A phenylalanine on a helix of the mite allergen Blo t 21 forms, with two nearby leucines, a greasy patch bordered by acids and histidines. That patch is the target of this antibody Fv. Every structure here, and every verdict on whether binding rises, falls or holds, is computed rather than measured.

Target: LPVSNDNFRHEFDHMIVNTATQRFHEIEKFLLHITHEVDDLEKTGNKDEKARLLRELTVSEAFIEGSRGYFQRELKRTDLDLLEKFNFEAALATGDLLLKDLKALQKRVQDSE

Starting antibody: VH: QVQLQESGPGLVKPSETLSLTCTVSGFSIYDFNLHWVRQAPGKGLEWLGVINYNSYSKYNTPFTSRLTISVDTSKNQFSLKLSSVTAADTAVYYCARNYNSSLDHWGQGTLVTVSS VL: EIVLTQSPDFQSVTPKEKVTITCRASQSVRNSLHWYQQKPDQSPKLLIKHATTLQSGIPSRFSGSGSGTDFTLTINSLEAEDAATYYCQQSKSNQLTFGQGTKLEIK

Predicted complex (target, then binder):
């Protein structure tokens, strides 16, 4: 083995969490960016912009929900050590916060008229 | 290249709050967790807690009522506050980052003495 | 809480000799056991992670073995710069804990 089976697993789990965290950062930046566009939508009621923003928010929502499901499943594992568990818990908590922010913007877009 | 640097007052009076800052550079704080570990003079290492960039944290059980670890991502800074200190809290305080499950880089440490 | 007990507490050795330091866990930590070196007035430095994996930049004279409850750090041909205190640390559950340390002196 280039690394023992347990050691390879540790590296793989680390990579998975880092990849999800990177994507969460991209979504966070996206939500901040479109906040101004939502502000404008509330003033104008532009139907094309409403549809576009809802579509983009739906794509982001799907990724966050899928990631939450994955982390919840991984947290049922009995082979995790303390810091591996911490990493999955922390990623899940981050996803929950992003989902809350996303749903708030989503409601604003849905309610615009 | 990777650097962690502790800073703060070296002397704290009993019953007051010990406050330290860890400033980091050379790596993305989004990829690593930050730990605080202390070492009383002539003694071994004692883990205090861990925090990530989004303030998710876990504390060593005896410290949960007195310890707060926090982060300011805009400054690449992590902070430790330990309230109601006594002479038993005299130690060198280290910040360290974890890769996976090990602490792969440590700061130089800063001695904090609790004395009247 | 998982207690790590190191042996010996102190050892005085001659350069170029093989040195063995042991760490015994009060319950199984599987391979979640790591080794650190701390030279006088310096911070700890990671040597071995997950019982057997040598950290990048650490000389190959250092090696780790064991799993479960019994672990060993070996220095195959001791050098004068290896004078230090060595700590094991577990990350299996509850909280991170360290062994009490093994101080190694060079004759």
């Amino acid at each position: 083995l280039p690394v023992s089976n347990d050691n390879f697993r540790h590296e793989f789990d680390h990579m998975i969490v880092n990849t999800a965290t990177q994507r969460f950062h991209e979504i966070e930046k996206f939500l901040l960016h479109i906040t101004h566009e939502v502000d404008d939508l509330e003033k104008t009621g532009n139907k094309d912009e409403k549809a576009r923003l809802l579509r983009e928010l739906t794509v982001s929502e799907a990724f966050i929900e899928g990631s939450r499901g994955y982390f919840q499943r991984e947290l049922k594992r009995t082979d995790l050590d303390l810091l591996e568990k911490f990493n999955f818990e922390a990623a899940l908590a981050t996803g929950d916060l992003l989902l809350k922010d996303l749903k708030a913007l989503q409601k604003r877009v849905q309610d615009s008229e | 290249q990777v650097q962690l640097q502790e800073s703060g007052p070296g002397l704290v009076k009993p019953s007051e709050t010990l406050s330290l800052t860890c400033t980091v550079s050379g790596f993305s704080i989004y990829d690593f967790n930050l730990h605080w570990v202390r070492q009383a003079p002539g003694k071994g290492l004692e883990w205090l807690g861990v925090i990530n960039y989004n303030s998710y944290s876990k504390y060593n059980t005896p410290f949960t009522s007195r310890l707060t670890i926090s982060v300011d991502t805009s400054k690449n800074q992590f902070s430790l506050k330990l309230s109601s200190v006594t002479a038993a809290d005299t130690a060198v305080y280290y910040c360290a980052r974890n890769y996976n499950s090990s602490l792969d880089h440590w700061g130089q440490g800063t001695l904090v003495t609790v004395s009247s | 809480e998982i207690v790590l007990t190191q042996s010996p507490d102190f050892q005085s050795v001659t350069p170029k000799e093989k040195v063995t330091i042991t760490c015994r866990a009060s319950q199984s930590v599987r391979n979640s056991l790591h080794w650190y070196q701390q030279k006088p007035d310096q911070s700890p430095k990671l040597l071995i992670k997950h019982a057997t994996t040598l950290q990048s930049g650490i000389p190959s004279r250092f090696s780790g073995s064991g799993s479960g409850t019994d672990f060993t750090l070996t220095i195959n041909s001791l050098e004068a710069e290896d004078a230090a205190t060595y700590y094991c640390q577990q990350s299996k559950s509850n909280q991170l804990t360290f062994g009490q340390g093994t101080k190694l002196e060079i004759k």

Numbering runs sequentially along each chain. Antibody residues are marked heavy or light, and the rest belong to the target. Each round mutates the parent, the best design so far.

Round 1 changes V to Y at heavy position 50. One would expect this variant to bind far more weakly than the parent. The tyrosine keeps valine's contact with F86, the patch's phenylalanine, and adds a hydrogen bond to N87. However, heavy N33 and heavy Y56 both lose F86, suggesting that the large ring crowds its neighbors.

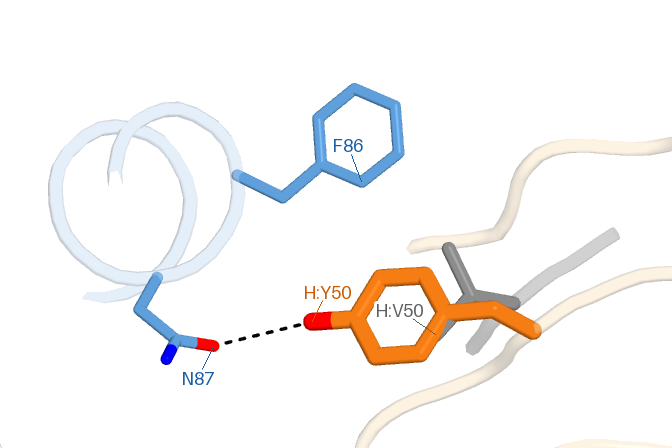
V to Y at heavy position 50 beside F86 and N87, with the old side chain gray, the new one orange and target residues blue. Here and below, any dashes link polar atoms that lie close in one sampled model; the text goes by what most predictions agree on, which may be fewer bonds.

In round 2, H to W at heavy position 35 is predicted to reduce affinity. Both rings rest against L83, but elsewhere heavy N100 loses H14 and heavy K58 trades L82 for a salt bridge with E89. The bulkier indole may shift how the antibody sits.

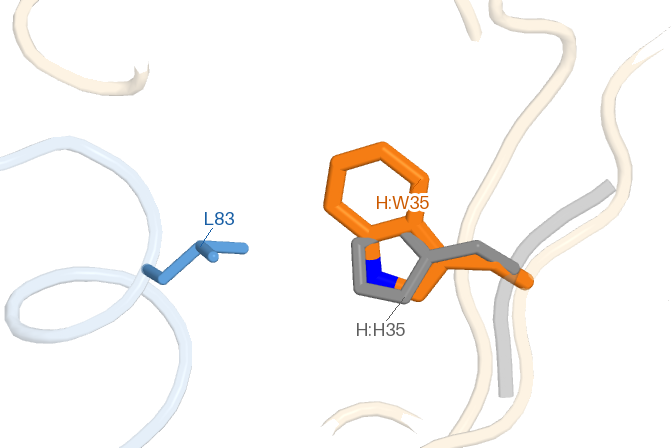
H to W at heavy position 35, with L83.

Round 3, Y to D at heavy position 99, comes out neutral for predicted binding. Tyrosine lies against E11 and H14 and hydrogen bonds to E11, whereas aspartate only grazes H14. The ring seems dispensable, though the parent stays.

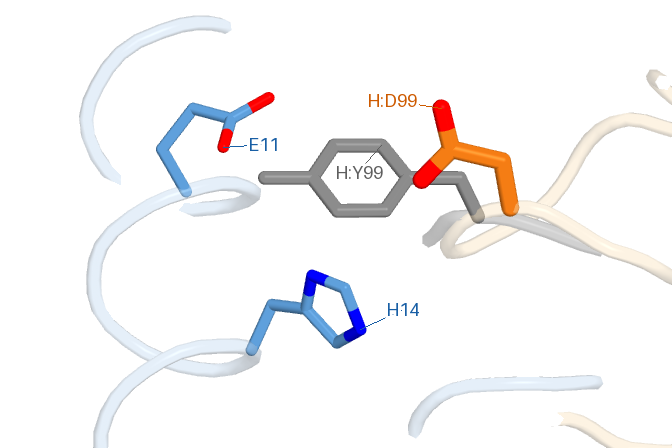
Y to D at heavy position 99, with E11 and H14.

Round 4 pairs N to I at heavy position 52 with R to K at light position 30. The computed effect on binding is a reduction. Isoleucine presses on F86 and A90, which asparagine only brushes, while heavy N33 and heavy Y56 again lose F86. The lysine gives up arginine's salt bridge with D6. Either mutation could be responsible.

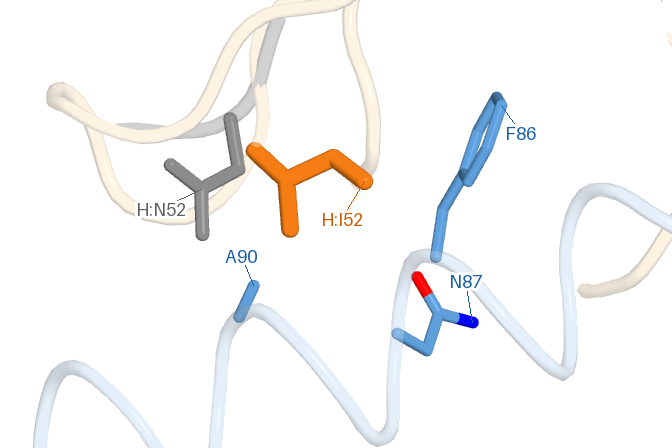
N to I at heavy position 52, with F86, N87 and A90.

Round 5 changes S to T at light position 91. The variant is modelled to bind slightly better and becomes the parent. Threonine keeps serine's hydrogen bond to D81 and the backbone bond with L82, and it also touches L83. Its extra methyl plausibly suits this boundary between polar and greasy surface.

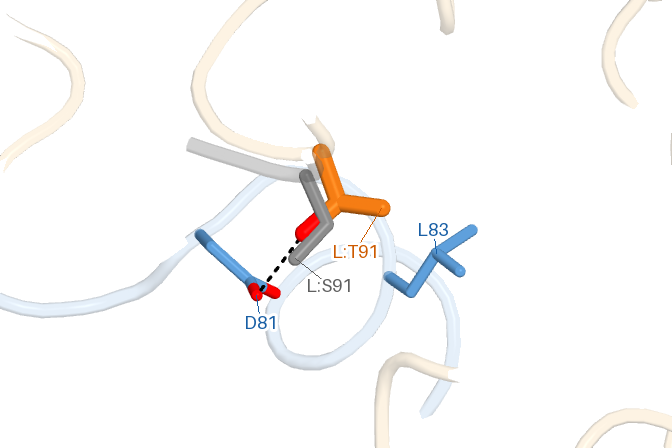
S to T at light position 91, with D81 and L83.

Round 6 makes three heavy mutations: Y to K at position 30, S to T at 57 and N to P at 100. One would expect binding about as tight as the parent's, and none is kept. Lysine takes over tyrosine's contact with H25, and threonine, like serine, skims F86. Proline keeps H10 and replaces a hydrogen bond to E11 with packing, perhaps an even trade.

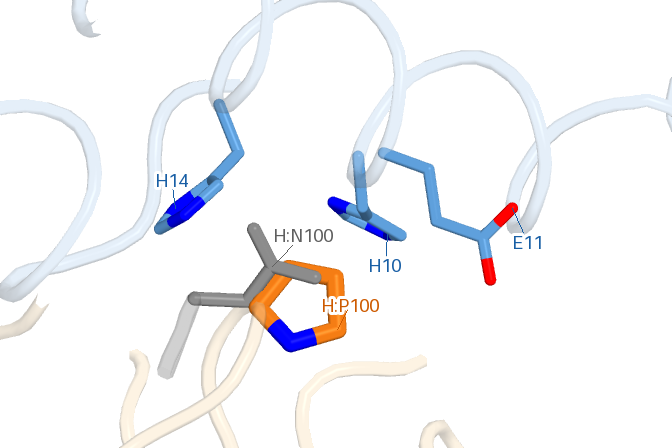
N to P at heavy position 100, with H10, E11 and H14.

Round 7 combines S to Y at heavy position 101, H to Y at light position 50 and K to R at light position 92. Together they are predicted to lower affinity. Heavy Y101 exchanges serine's hydrogen bond to D81 for contacts with H10, E11, H14 and E84. Light Y50 keeps H10 and bonds to D81, while light R92, replacing a loosely engaged lysine, bonds to the backbone of T78 and L80. Despite these gains, heavy H35 loses L83, so the added bulk may disturb the fit.

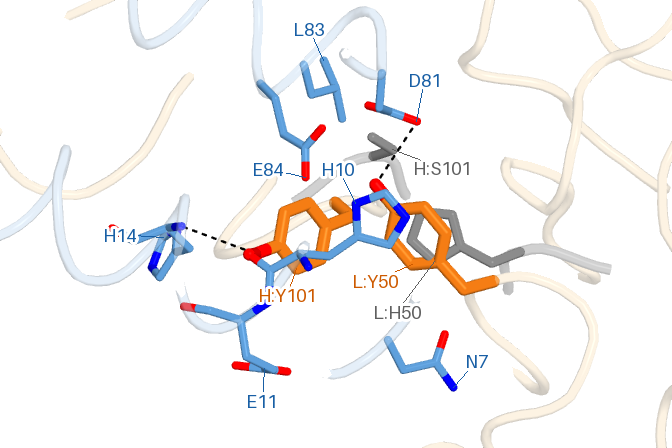
S to Y at heavy position 101 and H to Y at light position 50, with target residues including H10, E11, H14 and D81.

Round 8, N to E at heavy position 54 plus S to G at light position 93, is neutral for expected binding, and the parent stands. Glutamate leans on T94 where asparagine makes a hydrogen bond, and it brings its negative charge near E28. Light position 93 hardly reaches L82 either way.

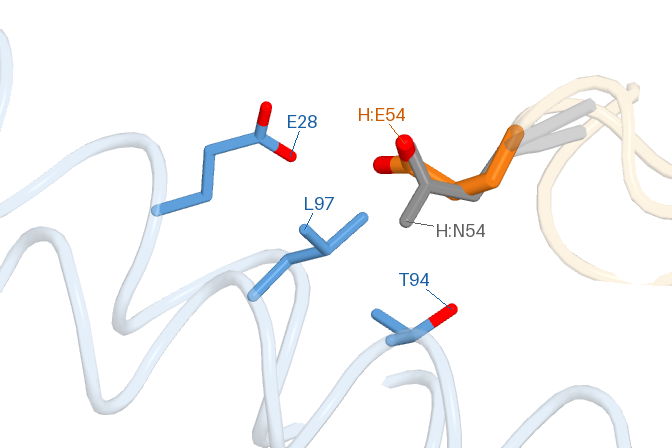
N to E at heavy position 54, with E28, T94 and L97.

Round 9 changes N to A at heavy position 100 and K to M at light position 92. The predicted effect on binding is an improvement, and both carry forward. Alanine drops the hydrogen bond to E11 but nestles against H10 and E11, with a backbone bond to H14. Methionine turns lysine's glancing contact with L82 into a bond between backbones, and light K49 gains a salt bridge with E11. A smaller residue may let the heavy loop settle closer, but neither mutation is tested alone.

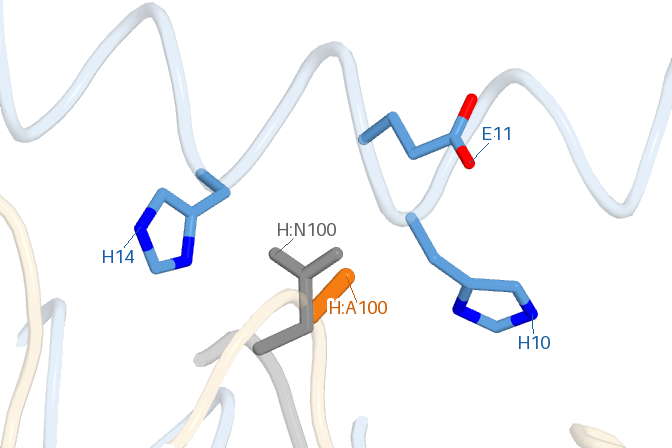
N to A at heavy position 100, with H10, E11 and H14.

Round 10 makes three heavy mutations: N to E at position 54, S to T at 57 and N to S at 98. This variant is computed to bind slightly better and becomes the parent. Glutamate again swaps the T94 hydrogen bond for packing, while the other two positions make only faint contact before and after. Heavy S101 picks up L83 as light T91 releases it. These contacts don't clearly explain the gain.

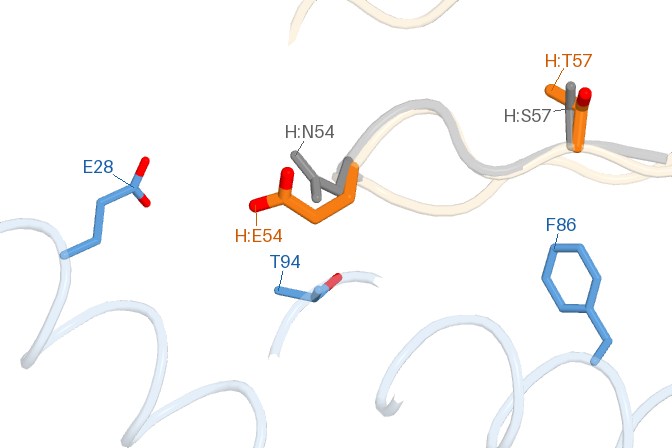
N to E at heavy position 54 and S to T at heavy position 57, with E28, F86 and T94.

Round 11 changes R to S at light position 30. One would expect it to bind about as tightly as the parent, which stays. Here the arginine rests on D79, without its original salt bridge to D6. Serine makes no lasting contact, so that touch on D79 appears to matter little.

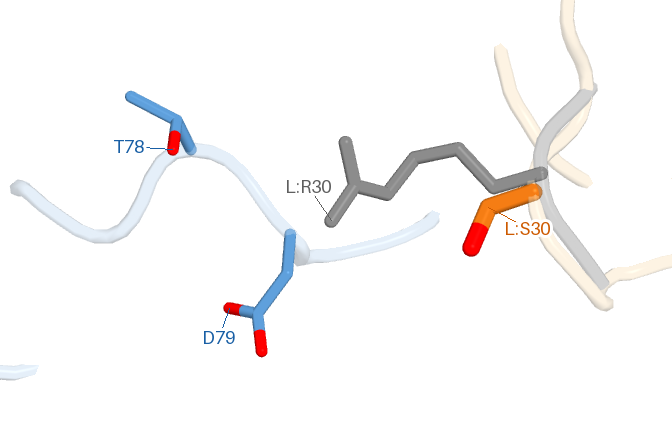
R to S at light position 30, with T78 and D79.

In round 12, Y to F at heavy position 56 is predicted to preserve affinity. The ring still covers F86, A90 and A93 but loses E89, suggesting that the hydroxyl contributes little. The parent keeps its tyrosine.

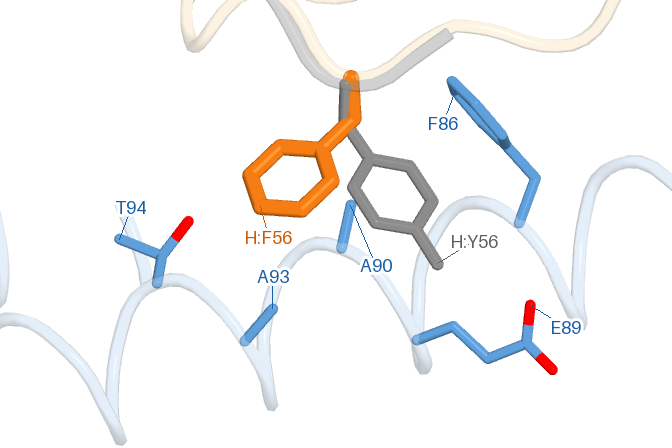
Y to F at heavy position 56, with F86, E89, A90, A93 and T94.

Round 13, T to L at heavy position 57, is neutral for modelled binding and is not adopted. Both side chains only skim F86, so the extra hydrophobic surface probably has little to cover.

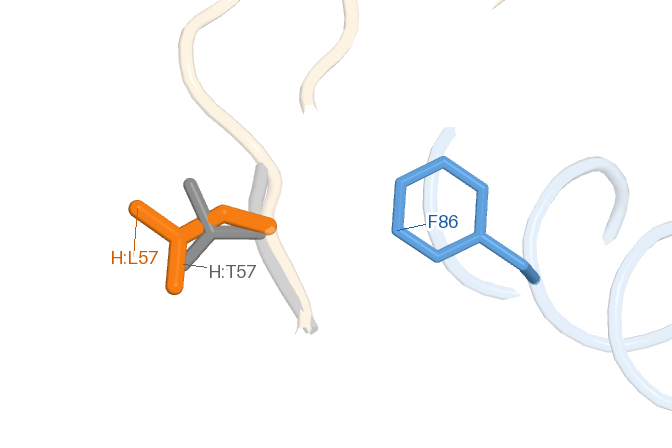
T to L at heavy position 57, with F86.

In round 14, the expected effect of M to H at light position 92 on binding is neutral, so methionine remains. In this parent it lies against D81, whereas the histidine makes a backbone bond with L82. That bond needs no particular side chain, which may explain the tolerance.

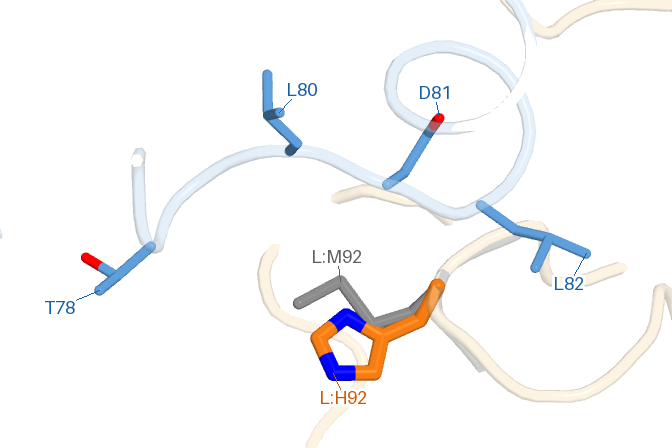
M to H at light position 92, with T78, L80, D81 and L82.

The best design is the parent from round 10, predicted to bind far better than the start. It carries heavy E54, heavy T57, heavy S98, heavy A100, light T91 and light M92.

Final antibody: VH: QVQLQESGPGLVKPSETLSLTCTVSGFSIYDFNLHWVRQAPGKGLEWLGVINYESYTKYNTPFTSRLTISVDTSKNQFSLKLSSVTAADTAVYYCARSYASSLDHWGQGTLVTVSS VL: EIVLTQSPDFQSVTPKEKVTITCRASQSVRNSLHWYQQKPDQSPKLLIKHATTLQSGIPSRFSGSGSGTDFTLTINSLEAEDAATYYCQQTMSNQLTFGQGTKLEIK

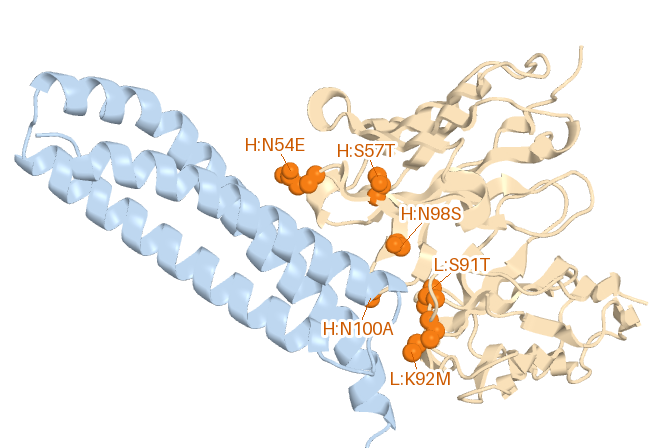
The final complex, with the target pale blue, the antibody pale orange and the side chains that differ from the start as orange spheres.

For this target, the predictions favor a snug, uncrowded cover over L82, L83 and F86. That cover comes from moderate side chains at heavy H35, heavy V50 and light L96, plus an aromatic ring at heavy position 56. Beside D81, the favored design has small hydroxyl residues, light T91 and heavy S101. It also pairs alanine at heavy position 100, facing H10, E11 and H14, with an uncharged residue at light position 92.

Heavy positions 57 and 99 look tolerant. The predictions chiefly warn against large aromatics at heavy positions 35 and 50 and, less certainly because the mutations come in groups, against heavy I52 or extra bulk around D81.